Editing a minibinder against a Nonomuraea 2OG-Fe(II) oxygenase

The target is a 2OG-Fe(II) oxygenase from Nonomuraea.

Target sequence: MNDISALLYRGRPQWVTDELLAGLVSESQALRPQAQVGERQFYRRGGDAAAAVAFSAELRGLVEQHVKPAAPTHFCDYLYYDREGDGIDPHVDTEEFPLNVLMMLVHEGEERSSNLVLFPSGGPETATPVPLRPGELVLFRANEIIHARSRLAAGERVHLLTFGFRRAAA

Starting binder sequence: MLIEFDPESLIVFAFLAVVAEAFRSLKEDDPKSEEFRKYIAKMLKAMKEAYKAGDEKRMEEILKEFEEGWERFKKEFPKSLKQ

In silico complex, binder last:
């Protein structure tokens, strides 16, 4: 069930098993030392485990339940928010991958207060936090929906995997 | 719980709302739409730089310029828009 109308999907698909999630978490942590420094985040292109999901029939099938036809892109990144104050300010994504799938991998901390925040009508008063548990994912039109990640509290960590999708040619 | 935003953030929101409208409206595989997408990328970079610098006056100028540019594009190239 999607509680937020701006999202095309929110949930944990059956194929995101505990084993698959553990493999992605393990890969993300192994690649963390190679992550590039971004603005209040770190990021690293996904490895073989992430790529297997990105190009899987299961993920494409999920996306196509909502937007058809669709195809994966080569955009597949781990995002690491590891420090107090890490996050990302309100933005929209580029047109190169108008559809974004965002999967929660790790959310640790005494107070797990950082969320994906959507602004469905475009104004700041429409701020809608979207809490996600590890293994859950969302699908949304990231070039049309203003979104952010609220800042981490001290001791909080958030690790995500994001996949870019595009409309496929008819 | 509402998220409080400072005045500079409100300018960014207004700007992003117009960007989102443009992305929803522009046709794919259209030369004029592609030119405007490149312009959007330039304006996004300019706004990010102004916001990081705390230059509210420059941010307001970018917003106004972009709003006017988008309105002009819609008038001049209606066939480049979806609908």
């Amino acid at each position: 069930m999607n509680d937020i109308s701006a999202l095309l999907y929110r949930g944990r698909p059956q194929w995101v098993t505990d084993e698959l999630l553990a493999g992605l978490v393990s890969e993300s942590q192994a690649l963390r030392p190679q992550a590039q420094v971004g603005e209040r985040q770190f990021y690293r292109r996904g490895g073989d485990a992430a790529a297997a999901v990105a190009f899987s029939a299961e993920l494409r099938g999920l996306v196509e339940q909502h937007v058809k036809p669709a195809a994966p892109t080569h955009f597949c990144d781990y995002l690491y928010y590891d420090r107090e104050g890490d996050g990302i300010d309100p933005h929209v994504d580029t047109e190169e991958f108008p559809l974004n799938v965002l999967m929660m991998l790790v959310h640790e901390g005494e107070e797990r207060s950082s969320n994906l925040v959507l602004f469905p009508s475009g104004g700041p008063e429409t701020a809608t936090p979207v809490p996600l548990r590890p293994g859950e994912l969302v699908l949304f039109r990231a070039n049309e929906i203003i979104h952010a990640r609220s800042r981490l509290a001290a001791g909080e960590r958030v690790h995500l995997l994001t996949f870019g999708f595009r409309r496929a040619a008819a | 719980m509402l998220i409080e935003f400072d005045p500079e953030s409100l300018i960014v929101f207004a700007f992003l709302a117009v960007v989102a409208e443009a992305f929803r409206s522009l046709k794919e595989d259209d030369p004029k739409s592609e030119e405007f997408r490149k312009y959007i990328a330039k304006m996004l970079k300019a706004m990010k730089e102004a916001y990081k610098a705390g230059d509210e006056k420059r941010m307001e100028e970018i917003l106004k310029e972009f709003e006017e540019g988008w309105e002009r594009f819609k008038k001049e190239f209606p066939k480049s828009l979806k609908q």

All structures and binding effects described here are computed, not measured.

1. If Phe13→Leu/Phe23→Asn is introduced into the binder, binding is predicted to improve. Both positions lie in the first helix. Leu13 keeps the nonpolar contacts with target Pro90, Phe119 and Pro124 but gives up Gly123 and Ile146. Where Phe23 rested against target Glu95 and Asn143, Asn23 hydrogen-bonds to the Asn143 backbone, plausibly a better match for this polar patch. Binder Lys48 loses its salt bridge to target Glu39. Neither edit can be credited alone, and the pair becomes the current lead.

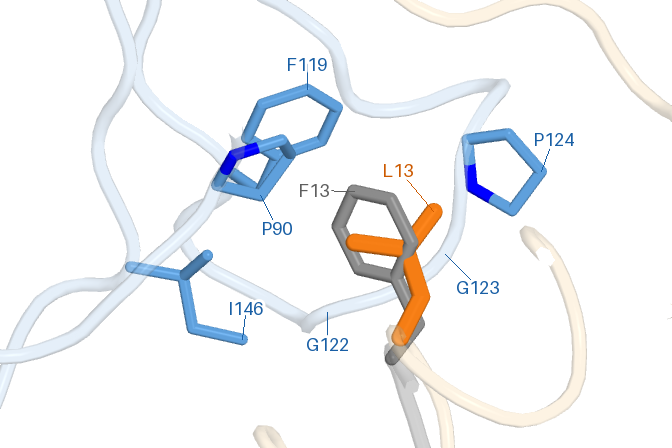
Phe13→Leu beside target Pro90, Phe119, Pro124 and Ile146, with the old side chain in gray, the new one in orange and target residues in blue. Dashes in these pictures mark polar contacts in a single prediction; the text counts only contacts that most of the models share.

2. Under Ala20→Val/Glu34→Trp, predicted binding is much worse. In the first helix, Val20 keeps alanine's contact with target Glu144 and adds Ile146. Binder Arg24 gains a salt bridge to Glu144, but binder Asn23 no longer nestles against target Asn143. Position 34, in the second helix, has no lasting target contact with either side chain. The branched valine may crowd its site, although an effect of tryptophan on the binder's fold cannot be excluded.

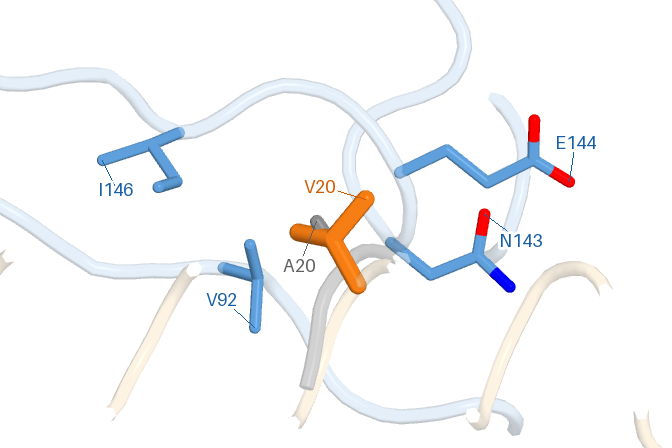
Ala20→Val with target Val92, Asn143, Glu144 and Ile146.

3. Phe5→Met/Arg24→Asn on the binder: predicted binding is sharply down against the current lead. Met5, in the N-terminal loop, touches target Pro124 as phenylalanine did. Asn24, in the first helix, stays against target Glu144 but lacks arginine's hydrogen bond to its backbone, and binder Leu13 trades target Pro90 for Gly122, Gly123 and Ile146. Losing either an aromatic ring on a proline or a long cation beside a glutamate could be responsible.

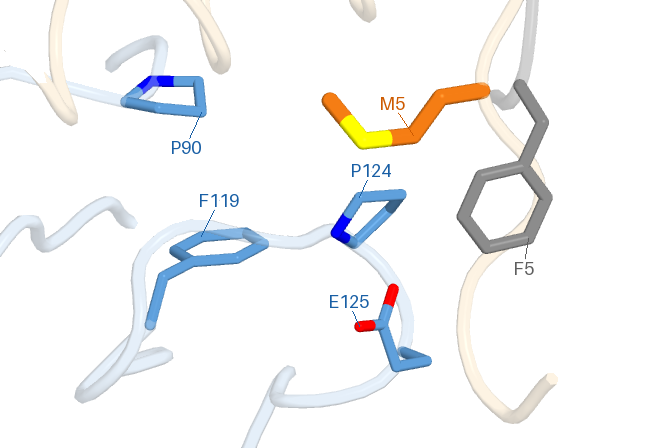
Phe5→Met with target Pro90, Phe119 and Pro124.

4. The short version for Ala20→Thr/Arg24→Tyr: likely much worse binding. In the current lead, these residues sit one helical turn apart and both meet target Glu144. The variant cannot be placed reliably on the target, so its contacts are unknown. Adding bulk at both positions while removing a positive charge may leave this face of the helix poorly matched to the glutamate.

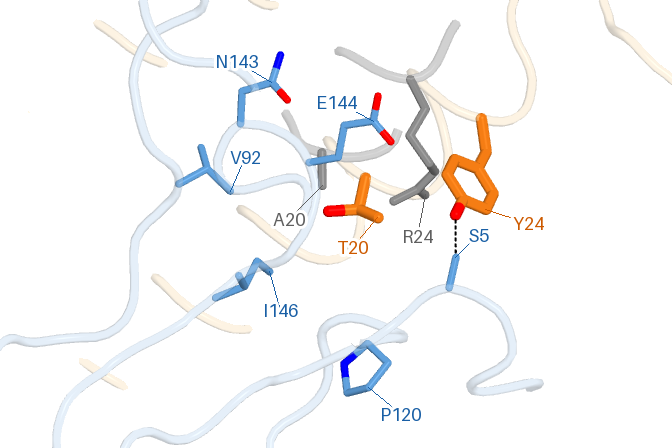
Ala20→Thr/Arg24→Tyr with target Val92, Pro120, Asn143, Glu144 and Ile146.

5. Binding is modelled for the Ala14→Arg/Ala17→Lys variant, and the result is approximate parity with the current lead. Position 14, in the first helix, stays clear of the target. Ala17 only grazes target Gly122 and Ile146, whereas Lys17 lies against Gly122. Both long, charged side chains can probably reach solvent from here, which would explain why they are tolerated. Neither edit is kept.

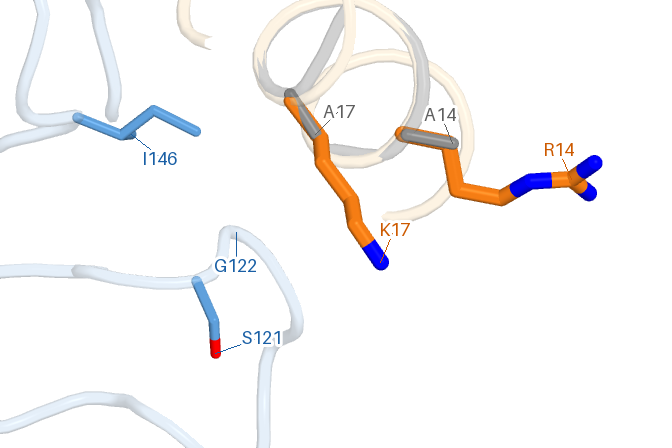
Ala14→Arg/Ala17→Lys near target Ser121, Gly122 and Ile146.

6. Once Leu16→Pro is made, the binder is expected to hold the target far more loosely. Leu16, midway along the first helix, contacts target Pro90, His91 and Ile146. Proline loses Pro90 and the binder shifts on the target. New contacts, including a hydrogen bond from binder Tyr51 to target Asp89, do not compensate. Proline offers less nonpolar surface and lacks the backbone NH that a helix needs, so both packing and helix geometry probably suffer.

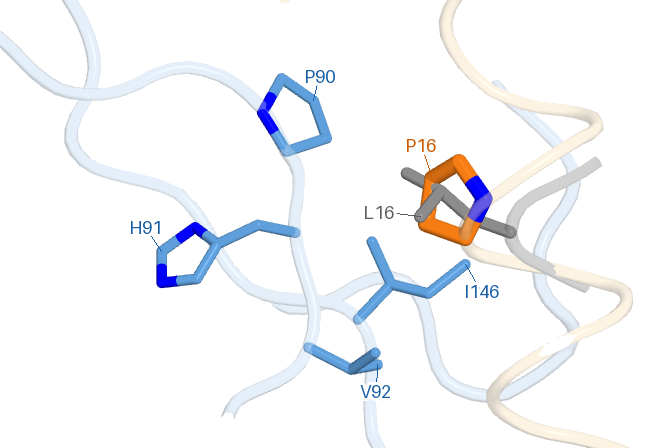
Leu16→Pro with target Pro90, His91, Val92 and Ile146.

7. If Ile3→Phe is introduced, binding is predicted to strengthen. From the N-terminal loop, isoleucine reaches only target Pro90. Phenylalanine keeps that contact and extends to Val117, Phe119, Ala148, Arg149 and Ser150. Binder Leu2 also picks up target Pro129, and binder Leu13 adds target Gly122 and Gly123. The ring appears to fill a largely nonpolar site that isoleucine left open. This single edit accounts for the gain and joins the current lead.

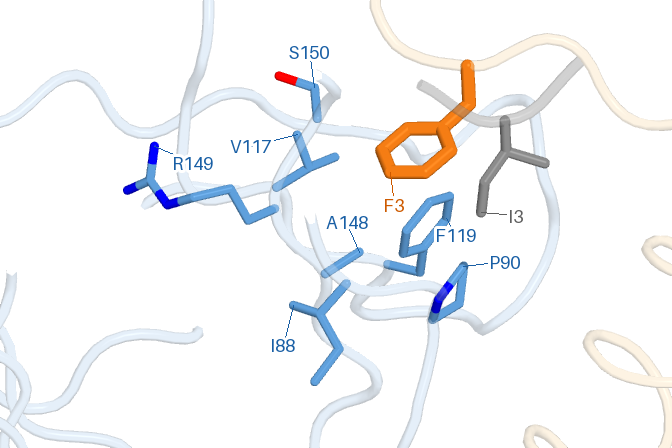
Ile3→Phe with target Pro90, Val117, Phe119, Ala148, Arg149 and Ser150.

8. Under Leu16→Ser/Tyr51→His, computed binding is worse. Ser16 retains target Ile146 but loses Pro90 and His91. In the second helix, Tyr51 only brushes target Asp89, and histidine makes no persistent contact. The edits are not separated, but the smaller, polar serine is the likelier cause, since proline at this position also shed contacts and fared poorly.

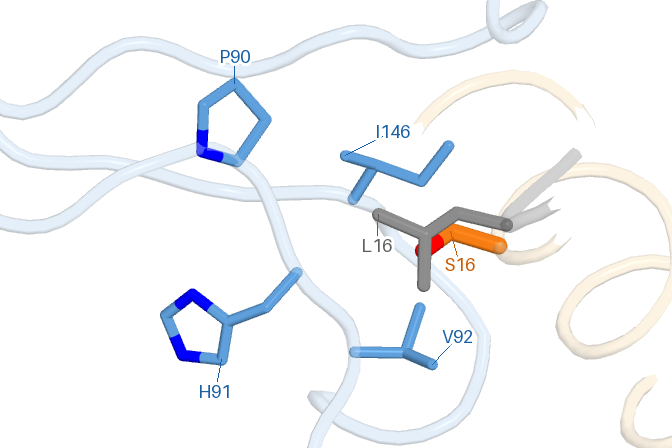
Leu16→Ser with target Pro90, His91, Val92 and Ile146.

9. Leu2→Phe/Leu13→Asn on the binder: predicted binding falls far below that of the current lead. Leu2 holds the N-terminal loop against target Val117 and Pro129, while Leu13 now covers target Phe119, Gly122, Gly123, Pro124 and Ile146. No dependable binding arrangement emerges for the variant. An amide would be costly to bury on that nonpolar surface, though the larger ring at position 2 may also interfere.

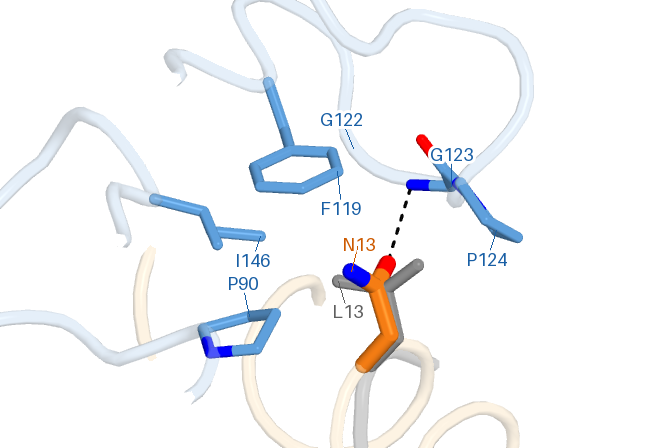
Leu13→Asn with target Phe119, Gly122, Gly123, Pro124 and Ile146.

10. The short version for Met43→Lys: likely no change in binding. This position in the second helix has no sustained contact with the target before or after the edit. The added charge presumably has nothing on the target to pair with or disturb, and the current lead keeps methionine.

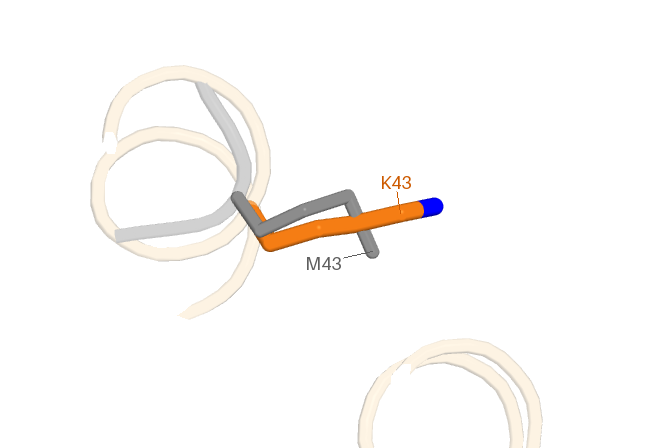
Met43→Lys, with no target residue near enough to be drawn.

11. Binding is modelled for the Ala20→Phe/Arg24→Thr variant, and the result is a large loss relative to the current lead. Both residues that meet target Glu144 are again replaced, and the position of the complex's two partners becomes uncertain. A phenyl ring may not fit where a methyl group sat, and threonine has neither the reach nor the charge of arginine. Either could explain the loss.

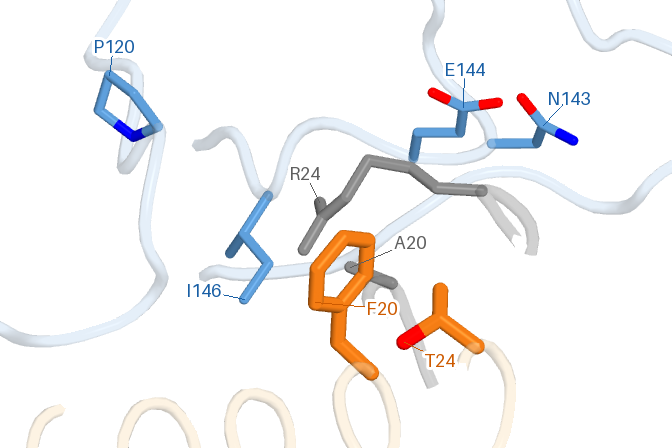
Ala20→Phe/Arg24→Thr with target Pro120, Asn143, Glu144 and Ile146.

12. Once Ala14→Lys/Asn23→Phe is made, the binder is expected to bind much more weakly. In the current lead, Asn23 hydrogen-bonds to both target Glu95 and the Asn143 backbone. Phenylalanine touches the same residues but cannot form these bonds, and binder Phe3 loses target Pro90 and Arg149. Lys14 stays off the target, as the tolerated Arg14 did, so suspicion falls mainly on position 23.

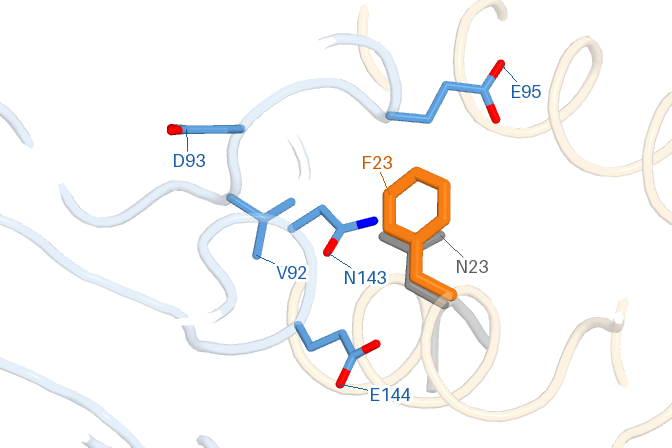
Asn23→Phe with target Val92, Glu95, Asn143 and Glu144.

13. If Ser25→Lys is introduced, predicted binding stays about the same. Although position 25 directly follows binder Arg24 in the first helix, neither serine nor lysine engages the target. The turn of the helix probably directs this side chain away from the interface. The edit is not carried forward.

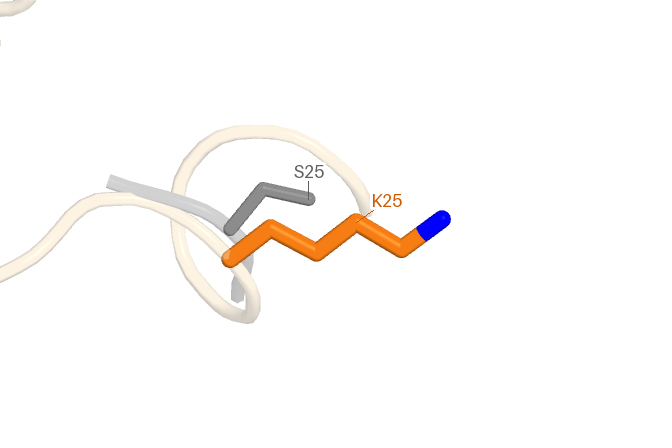
Ser25→Lys, with no target residue within drawing range.

14. Under Arg24→Lys/Arg37→Gln, predicted binding is essentially unaffected. Lys24 remains against target Glu144 without the backbone hydrogen bond. Gln37, in the second helix, remains against target Glu95 without the salt bridge, and binder Phe3 loses target Arg149. Neither polar bond therefore seems essential. Lysine preserves length and positive charge, which may distinguish it from the asparagine, tyrosine and threonine tried at position 24. The current lead retains both arginines.

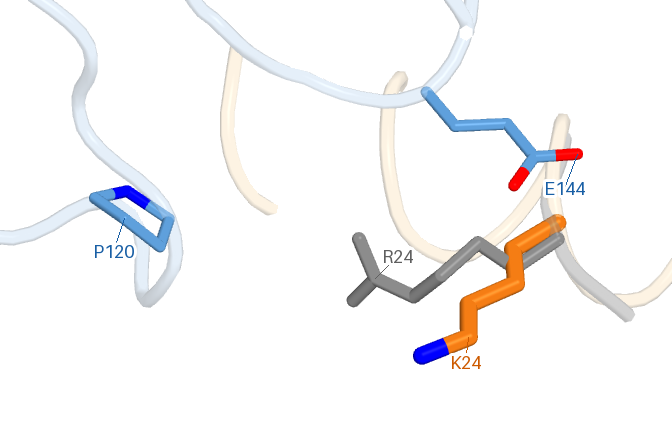
Arg24→Lys with target Pro120 and Glu144.

15. Ala17→Thr on the binder: predicted binding is level with the current lead. Threonine settles against target Gly122, replacing alanine's marginal contacts with Gly122 and Ile146. Lysine behaved similarly here, which suggests a rim position where a little extra contact earns nothing. Alanine stays.

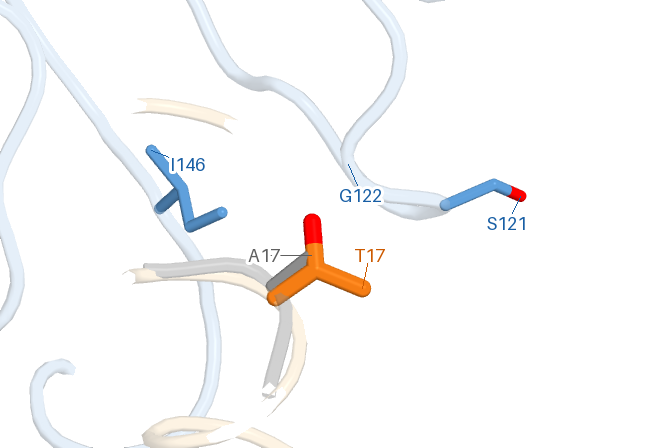
Ala17→Thr near target Ser121, Gly122 and Ile146.

16. The short version for Leu13→Phe/Asn23→Phe: likely far worse binding. This reverses the first variant while keeping binder Phe3. Phe13 gains target Pro90 and loses Gly122, and Phe23 again forfeits the hydrogen bonds to target Glu95 and Asn143. Binder Phe3 and Phe5 lose target Arg149 and Phe119, respectively, and binder Lys82 approaches the like-charged target Arg167. Phe23 is shared with variant 12, which strengthens the case for asparagine, but Phe13 may also crowd the neighboring rings.

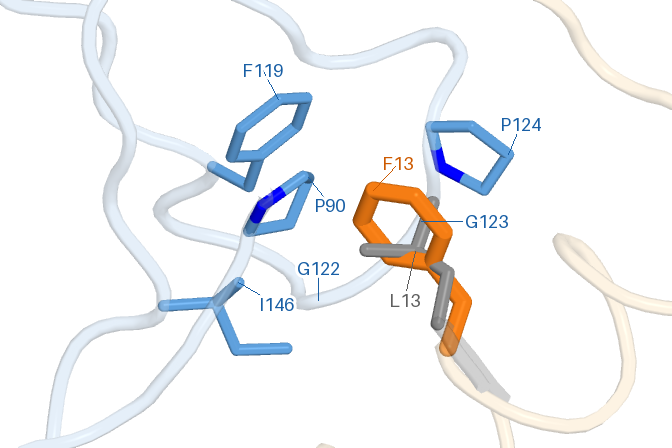
Leu13→Phe with target Pro90, Phe119, Gly123, Pro124 and Ile146.

17. Binding is modelled for the Leu13→Ser variant, and the result is a steep loss relative to the current lead. Without leucine against target Phe119, Gly122, Gly123, Pro124 and Ile146, the binder finds no well-defined placement. This single edit establishes the importance of position 13 in the predictions. Serine is probably too small and too polar to cover the patch.

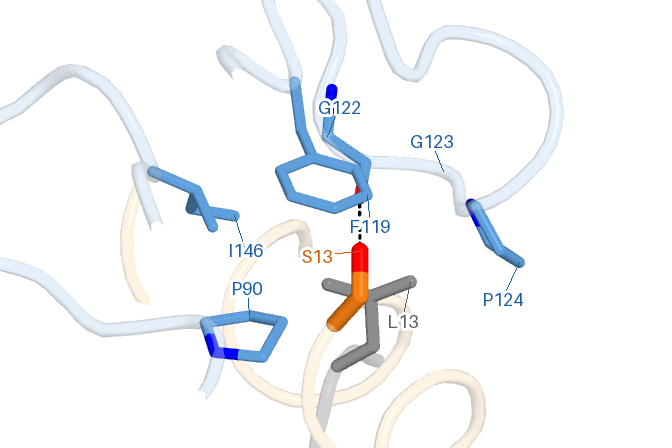
Leu13→Ser with target Phe119, Gly122, Gly123, Pro124 and Ile146.

18. Once Leu13→Gln/Ala20→Ile is made, the binder is expected to bind far less tightly. How it would sit on the target is again unresolved. Glutamine is near leucine in size but brings a polar group to the patch around target Phe119, while isoleucine adds branched bulk beside target Glu144. Each resembles earlier unfavorable variants, and their shares of the loss cannot be separated.

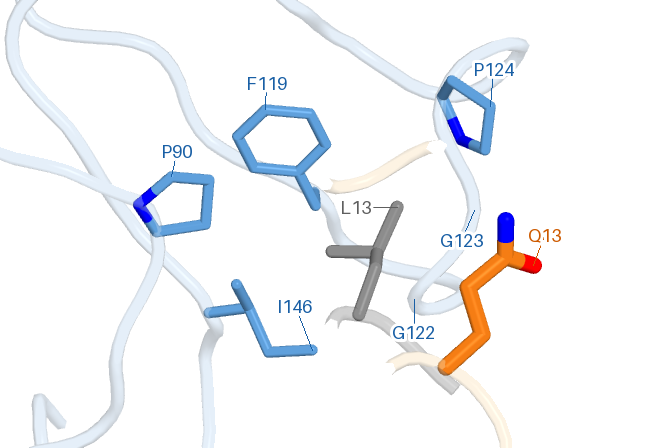
Leu13→Gln with target Pro90, Phe119, Pro124 and Ile146.

The best design overall is variant 7, which carries Ile3→Phe/Phe13→Leu/Phe23→Asn. Its interface is modelled with confidence, and it is predicted to bind far better than the starting design.

Final binder sequence: MLFEFDPESLIVLAFLAVVAEANRSLKEDDPKSEEFRKYIAKMLKAMKEAYKAGDEKRMEEILKEFEEGWERFKKEFPKSLKQ

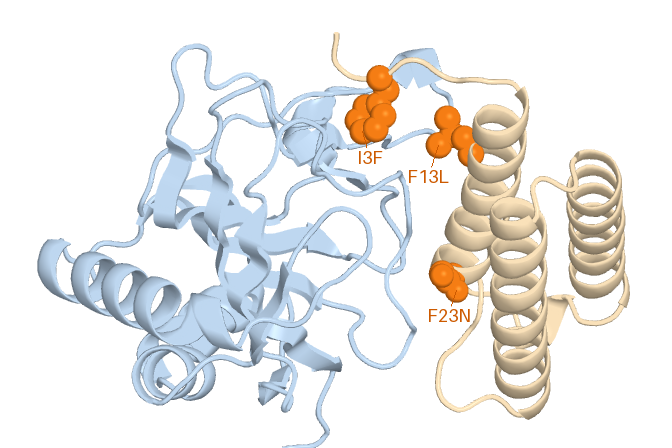
The final complex, with the target in pale blue, the binder in pale orange and side chains that differ from the start as orange spheres.

Against this target, the predictions favor nonpolar coverage of the surface around Pro90, Phe119, Pro124 and Ile146. On the binder, that means an aromatic ring at position 3, reaching toward target Val117 and Ala148, and leucines at positions 13 and 16. Binder Leu2, Phe5 and Leu10 complete this surface, though none is tested alone. Polar residues at 13, and proline or serine at 16, are best avoided.

At target Glu95, Asn143 and Glu144, the predictions favor a hydrogen-bonding asparagine over phenylalanine at binder position 23, a small alanine at 20, and a long, positive side chain at 24. These preferences are less certain because they come from paired edits, but every variant with a larger residue at 20 or an uncharged one at 24 fares much worse. The salt bridge from binder Arg37 appears dispensable, and binder positions 14, 17, 25 and 43 show room for substitution with no predicted gain.